# Designing a nanobody against methylmalonyl-CoA epimerase

How can a binder reach hydrophobic side chains on a surface that is also crowded with arginines? This site on methylmalonyl-CoA epimerase from a Euryarchaeota archaeon mixes both chemistries across helices, strands and loops.

Target sequence: MIGPAHHVGIAVKRLEDGVVPYRALGFEPASMEDIPSEGVRAAFLLAGGVQIELLESLRPDGVIARFIERRGEGLHHLAFATDDIRTAMTRLQTGGLELVDTEPRRGAHGRLVAFVHPRTAHGVLIELVQESALSRKPATQRD

Starting nanobody: DVQLQASGGGSVQAGGSLRLSCVASQNISFILEVGWYRQVPGSQRERVALILHGLIRYAGSVEGRFTISRDNAKNSIYLQMNNLKPEDSAVYYCRAWDYGDYWGQGTQVTVSS

Computed backbone of the complex, before any changes:
Amino acid sequence: MIGPAHHVGIAVKRLEDGVVPYRALGFEPASMEDIPSEGVRAAFLLAGGVQIELLESLRPDGVIARFIERRGEGLHHLAFATDDIRTAMTRLQTGGLELVDTEPRRGAHGRLVAFVHPRTAHGVLIELVQESALSRKPATQRD
Amino acid sequence: DVQLQASGGGSVQAGGSLRLSCVASQNISFILEVGWYRQVPGSQRERVALILHGLIRYAGSVEGRFTISRDNAKNSIYLQMNNLKPEDSAVYYCRAWDYGDYWGQGTQVTVSS
């Protein structure tokens, strides 16, 4: 039901600086994108089977900017894919996890998202992601 | 220990406004979650608003009417409540969480028809 790890979101002040450690690890950004609907600029890096999303806020009052103000740069969330976000949310609540969102929210590229509170996840902010048909990889590309 | 002191409750007619304040005894600027909860006698506490990891979230019943904010310089968390309804009557509690779980003592809000 909940699929593989989808991505790791990392808050950075500037993308050009944020990519430096990952280049040292041997990774280059596959793409960069402004996502005005989320108030961020993103750099997407493929680390084997897991995507790393470096996130820079477009606005001083955006989600990433507020996070950095509190904690500095660093890990913001870990995301997992699901084919059925509503069923996944219900099962996680029944399993004792606390949801931040009571309903799925629309994210970038037509995907649906919901957050799980870190209080019941050992301090990790977890994001559930249901991809839209436009955002999904073809089956032949997943392997 | 972080101690939270909530205030600003009171009685108001439907359609009115109140501003709740919650002052912390220690610096909470680095706290991961700050939020407001409410409880009607005989019911469980429900989440009203929170700020977590930069996310801002509201219960559906208050969205568009309530605004959570914080002022790091004053070590304070606020809840601006507009267009109040009788259903909003409850004891309101502020909360802070960063592996320690801290609650204020509550402040009563009563909205009359």
């Amino acid at each position: 039901m909940i699929g593989p790890a989808h991505h790791v979101g990392i808050a950075v002040k500037r993308l050009e600086d944020g990519v430096v450690p990952y280049r040292a690890l041997g990774f280059e950004p596959a793409s960069m994108e402004d996502i005005p609907s989320e108030g961020v600029r993103a750099a997407f890096l493929l680390a084997g089977g897991v995507q790393i999303e470096l996130l820079e806020s477009l606005r001083p009052d955006g989600v990433i900017a507020r996070f950095i103000e509190r904690r500095g740069e660093g890990l913001h969330h870990l995301a997992f894919a699901t084919d059925d976000i509503r069923t996944a949310m219900t099962r996680l609540q029944t399993g004792g996890l606390e949801l931040v969102d009571t309903e799925p929210r629309r994210g970038a590229h037509g995907r649906l998202v919901a957050f799980v509170h870190p209080r019941t996840a050992h301090g990790v902010l977890i994001e559930l992601v249901q991809e839209s048909a436009l955002s999904r990889k073809p089956a032949t590309q997943r392997d | 220990d972080v101690q939270l002191q909530a205030s600003g409750g009171g009685s108001v007619q439907a359609g009115g406004s109140l501003r709740l304040s919650c002052v912390a005894s220690q610096n909470i600027s680095f706290i991961l979650e700050v939020g407001w909860y409410r409880q009607v006698p005989g019911s469980q506490r429900e989440r009203v608003a929170l700020i977590l990891h930069g996310l801002i979230r509201y219960a559906g019943s208050v969205e568009g009417r309530f605004t959570i904010s914080r002022d790091n310089a004053k070590n304070s968390i606020y809840l601006q409540m507009n267009n109040l309804k009788p259903e909003d009557s409850a004891v309101y509690y502020c909360r802070a969480w960063d592996y320690g779980d801290y609650w204020g003592q509550g402040t009563q809000v009563t909205v009359s028809s």

All structures and outcomes here are computed predictions, not measurements. Numbering runs sequentially along each chain rather than following an antibody scheme. Every substitution is in the binder, and each trial is compared with the current lead, initially the starting nanobody.

## CDR1 and CDR3

Trial 1. What do F30H and L32R do in CDR1?

Result: Computed binding goes up, and this design becomes the current lead. F30 only grazes the target, whereas H30 makes a backbone hydrogen bond to target R71. R32 keeps leucine's packing on R71 and also reaches target G123, hydrogen-bonding to its backbone. These gains may outweigh having two positive charges close together, though neither substitution can be credited alone.

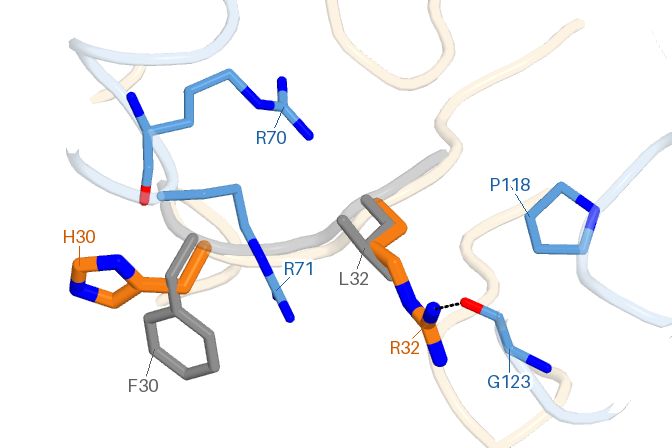
L32R and F30H, with old side chains in gray, new ones in orange and target R70, R71, P118 and G123 in blue. Only one of the repeated predictions is pictured each time, with dashes for its possible hydrogen bonds; the text counts only contacts that most of the models share.

Trial 2. How does E33S in CDR1 fare with Y99E in CDR3?

Result: The pair ranks about the same and is not kept. Serine preserves the hydrogen bond to target H117 but loses the salt bridge to R119, while position 99 makes little contact either way. New packing of binder L50 on target V100 and H117 may compensate.

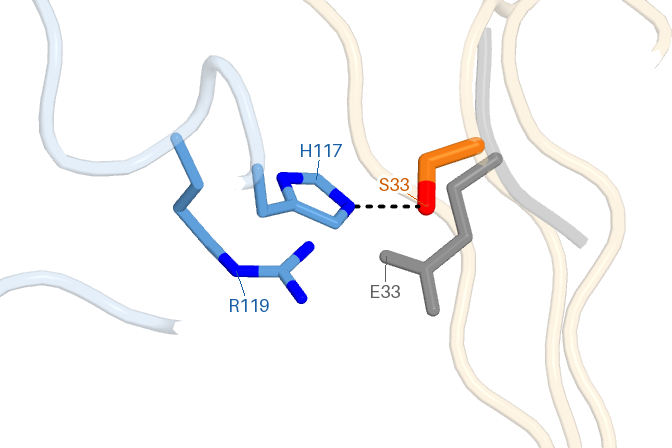
E33S beside target H117 and R119.

## CDR2 and its CDR1 neighbors

Trial 3. What happens when CDR2 takes L52Y and L55F?

Result: The predicted effect is strongly negative. In the current lead, L52 rests on target H117 and P118, and L55 on V63 and F115. Two aromatic rings may crowd these surfaces, but the variant cannot be placed reliably enough to tell.

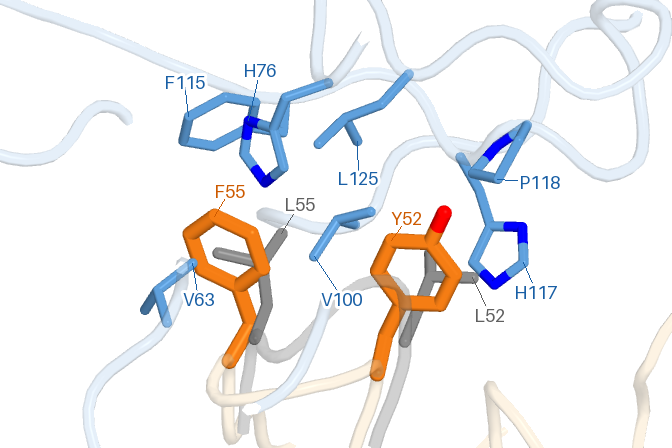
L52Y and L55F with target V63, F115, H117 and P118.

Trial 4. What follows from E33Q and R57T?

Result: Computed binding drops sharply, and no dependable pose emerges. Both substitutions remove a charge used in a salt bridge, from binder E33 to target R119 and from binder R57 to target D101. Losing both pairings is a plausible cause.

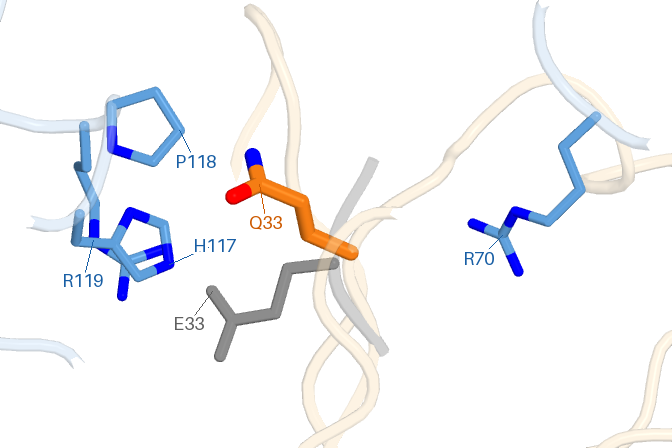
E33Q laid onto the earlier design's pose, near target H117, P118 and R119.

Trial 5. How do S29R and R57Y compare with the current lead?

Result: They rank worse. R29 gains a backbone hydrogen bond to target R70, which serine only brushes. Tyrosine, however, gives up R57's salt bridge to target D101 and its packing on D101 and R105, probably the larger effect.

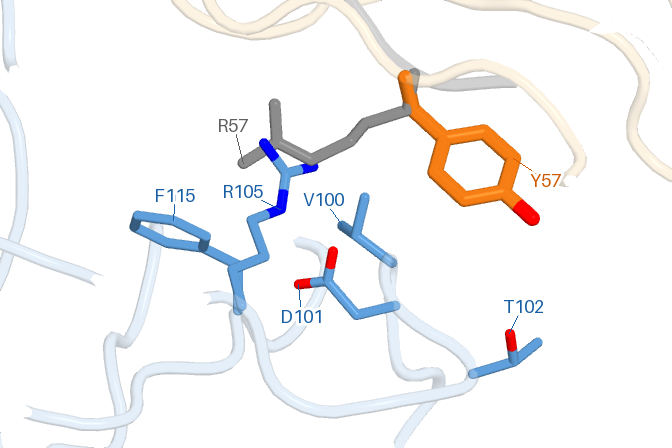
R57Y near target V100, D101, T102 and R105.

Trial 6. What is the effect of E33D with L55Y?

Result: The pair is computed to be highly unfavorable, and its pose is uncertain. Aspartate keeps the charge but has less reach toward target H117 and R119. Tyrosine brings bulk and a hydroxyl to the nonpolar contact with target V63 and F115. Either could be responsible.

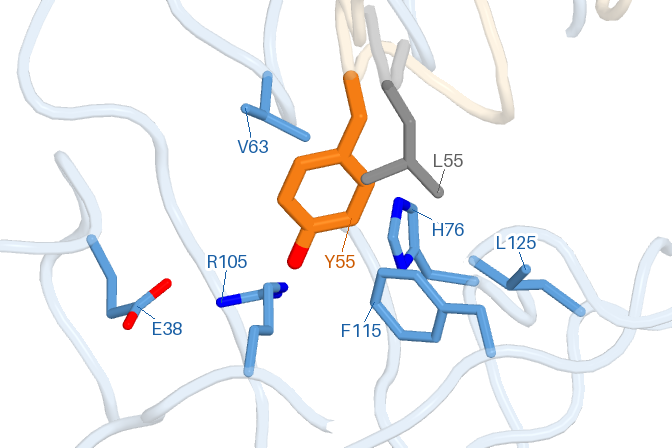
L55Y among target V63, H76, F115 and L125.

Trial 7. What do L52N and G54F do to CDR2?

Result: This design ranks far worse. N52 loses leucine's packing and only skims target H117. G54's backbone bond to target R66 gives way to F54 contacts with F67, H76, P118 and L125. The binder shifts, and its H30 and R32 lose their hydrogen bonds, suggesting that the ring fits only at a cost elsewhere.

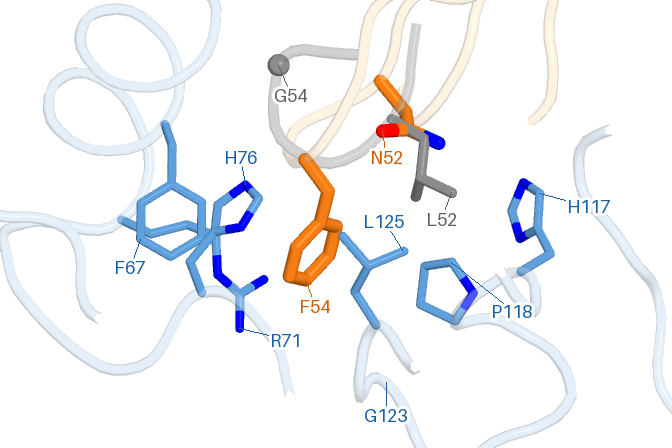
G54F and L52N with target F67, H76, H117, P118 and L125.

Trial 8. How does CDR1 respond to S29G and I31M?

Result: The predicted effect is positive, making this the current lead. Both original residues lie at the fringe of target R70; G29 stays there, and M31 has no lasting contact. A few packing contacts elsewhere even disappear, so the contacts do not explain the gain.

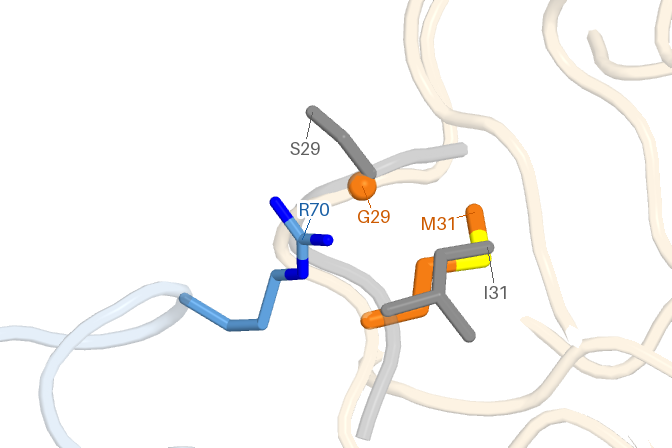
S29G and I31M near target R70.

Trial 9. What does H53D do in CDR2?

Result: It is computed to be favorable and joins the current lead. Aspartate still packs on target F67 and L125 and keeps its backbone bond to H76, though histidine's other H76 contacts go. Binder R32, L55 and R57 gain packing on target P118, L125 and D101, respectively. The smaller residue may let the loops settle, and its charge may suit the arginine-rich surroundings, although it forms no salt bridge.

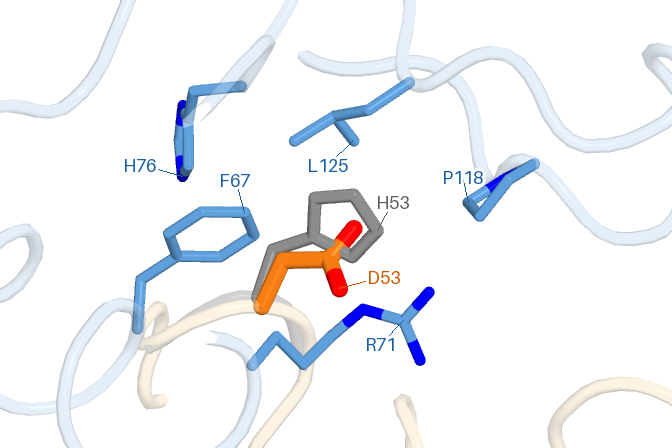
H53D with target F67, R71, H76 and L125.

Trial 10. What happens with L52V?

Result: Computed binding is essentially unchanged, so leucine stays. Valine covers the same target residues, V100, H117 and P118, suggesting that a smaller aliphatic side chain is enough.

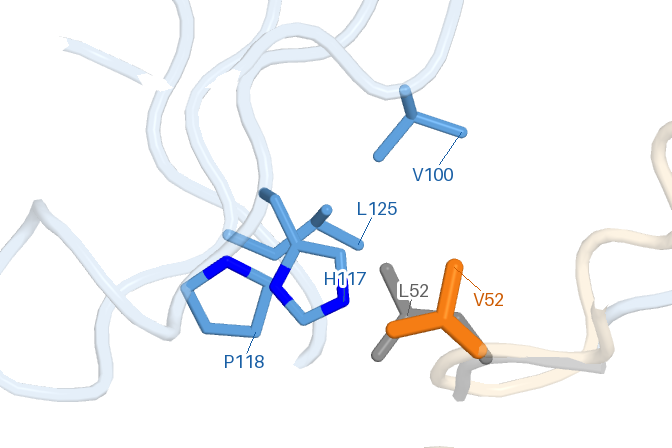
L52V against target V100, H117 and P118.

## The CDR2 tip and surrounding loops

Trial 11. How does L55N fare alongside R95K in CDR3?

Result: The pair is expected to hurt considerably. Of leucine's target partners V63, F115 and L125, polar asparagine retains only F115. K95 stays near the like charge of target R119 but loses arginine's packing on it. A new salt bridge from the binder's own D101 to R119 apparently cannot offset these losses.

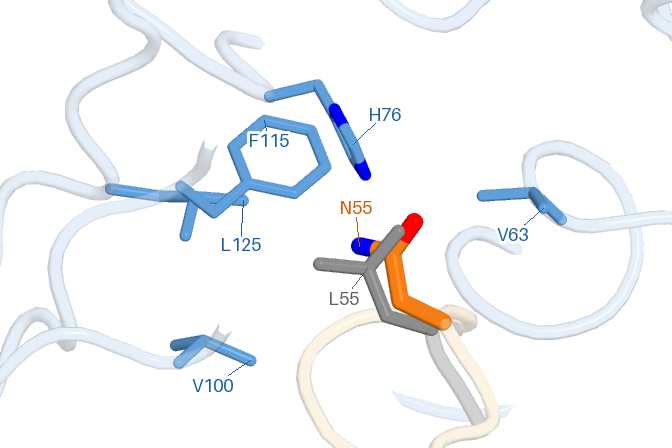
L55N with target V63, F115 and L125.

Trial 12. What comes of R32S and G54D?

Result: Computed binding goes down steeply. S32 hydrogen-bonds to target R71 but gives up arginine's packing on R71 and P118 and its bond to G123. D54 meets nonpolar target V63 and loses the backbone bond to R66. Binder H30 and D53 also lose backbone bonds, so the damage seems spread over both loops.

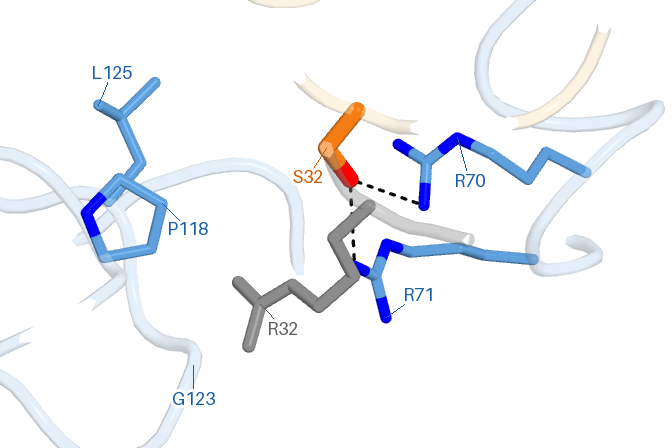
R32S near target R71, P118 and G123.

Trial 13. What does L50M do in CDR2?

Result: The predicted effect is neutral, and it is not adopted. Methionine reaches target V100 and H117, where leucine makes no stable contact, yet the added packing brings no clear gain.

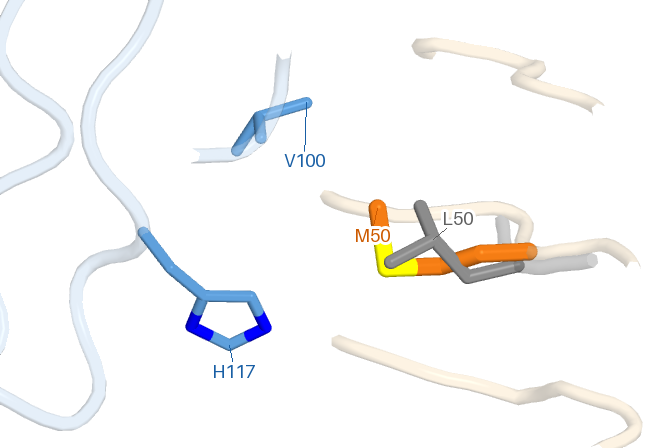
L50M beside target V100 and H117.

Trial 14. How do H30W and D53S perform together?

Result: They rank much worse. Both positions keep their backbone bonds, to target R71 and H76. However, S53 no longer packs on target L125, and binder R32 loses P118. The lost packing, the lost negative charge or tryptophan's bulk could each contribute.

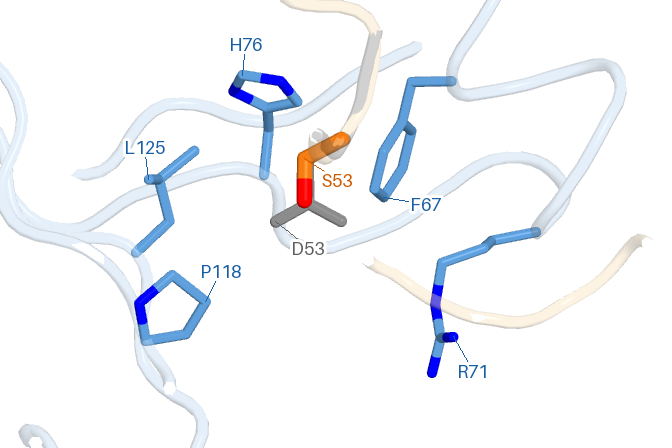
D53S with target F67, H76, P118 and L125.

Trial 15. What is the effect of E33V with R57I?

Result: The pair is computed to be strongly unfavorable, with no trustworthy pose. Nonpolar side chains can supply neither E33's bonds to target H117 and R119 nor R57's salt bridge to target D101. As in trial 4, removing both charges may leave the binder poorly anchored.

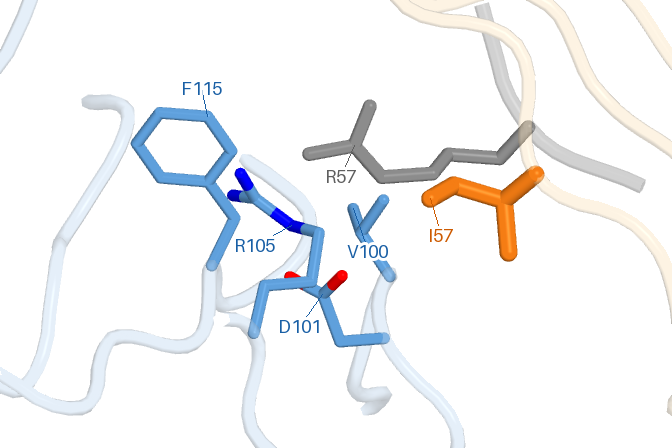
R57I near target V100, D101, R105 and F115.

Trial 16. What happens with H30Y in CDR1?

Result: It ranks level with the current lead, which keeps histidine. The bond to target R71 persists, as is reasonable for one made through the binder's backbone. Binder G29 adds a backbone bond to target R70 without evident benefit.

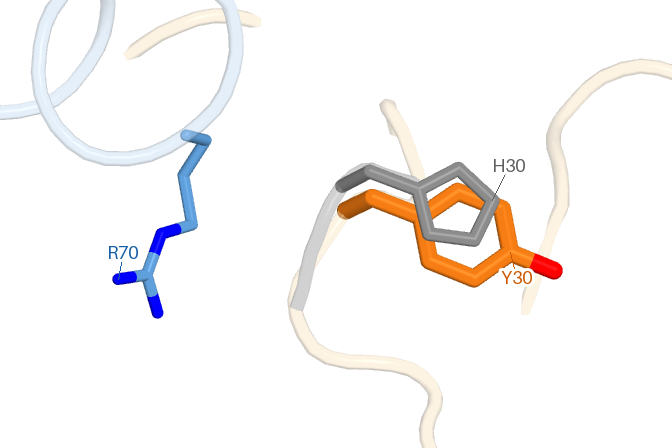
H30Y near target R70.

Trial 17. What does L55S do at the CDR2 tip?

Result: Computed binding falls a long way. Serine loses target F115 and L125 and scarcely reaches V63, while binder H30 and D53 lose their backbone bonds. Since this is the only substitution, leucine's packing appears to steady the wider interface.

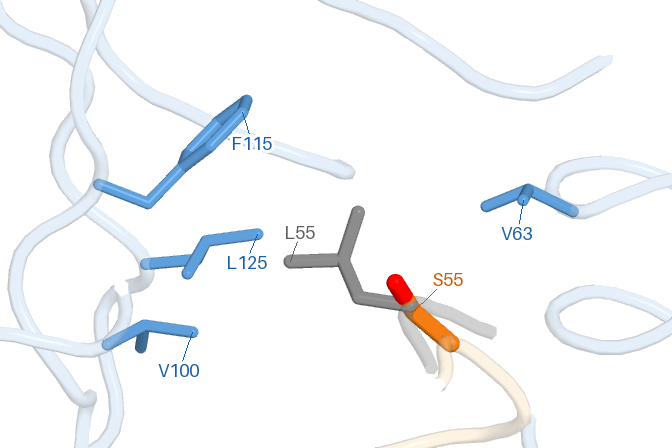
L55S with target V63, F115 and L125.

Trial 18. What does L55F do at the same position?

Result: It is expected to hurt, though less than serine, and leucine stays. Phenylalanine retains target V63, F115 and L125 and adds H76. The wider contact does not explain the decline; the rigid ring may fit less comfortably.

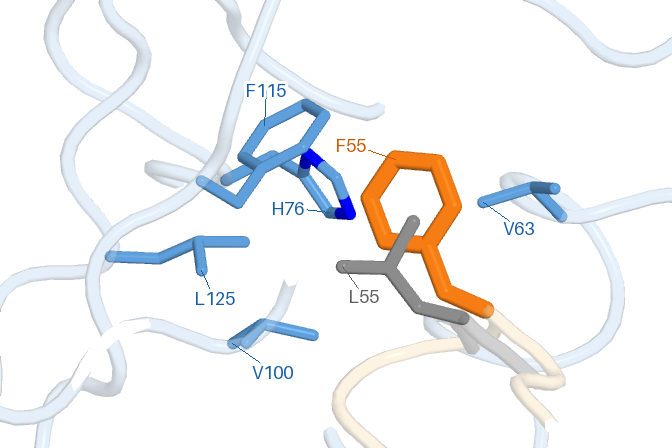
L55F among target V63, H76, F115 and L125.

## The whole interface

The best design comes from trial 9 and carries S29G, F30H, I31M, L32R and H53D. It ranks far better than the start, and its interface is predicted with confidence.

Final nanobody: DVQLQASGGGSVQAGGSLRLSCVASQNIGHMREVGWYRQVPGSQRERVALILDGLIRYAGSVEGRFTISRDNAKNSIYLQMNNLKPEDSAVYYCRAWDYGDYWGQGTQVTVSS

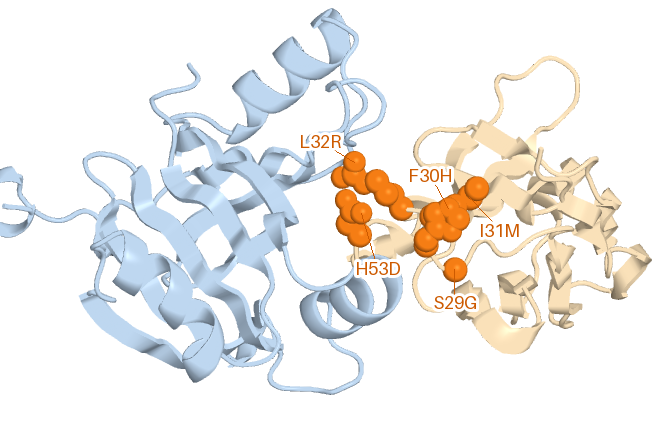
The final complex, with the target in pale blue, the binder in pale orange and side chains that differ from the start as orange spheres.

## What this target wants from a binder

The predictions favor leucine at binder position 55, against target V63, F115 and L125; both serine and phenylalanine rank worse. Beside it, they favor leucine or valine at 52 for target V100, H117 and P118, and aspartate over histidine at 53. Glycine at 54, with its backbone bond to target R66, seems best retained, although its replacements are tested only in pairs.

Around this core, the favored design has R32 reaching the backbone of target G123, E33 pairing with target R119, and R57 pairing with target D101. That evidence also comes from paired substitutions, and the E33 salt bridge appears dispensable in one of them. Binder position 30 accepts histidine or tyrosine, and G29 and M31 are favored together for unclear reasons. Binder R47 and W97 contact the target's loops around V100 and P118 but are never varied.

The predictions argue against polar or aromatic residues at 55, against removing the charges at 33 and 57 together, and against assuming that extra contact alone improves a design.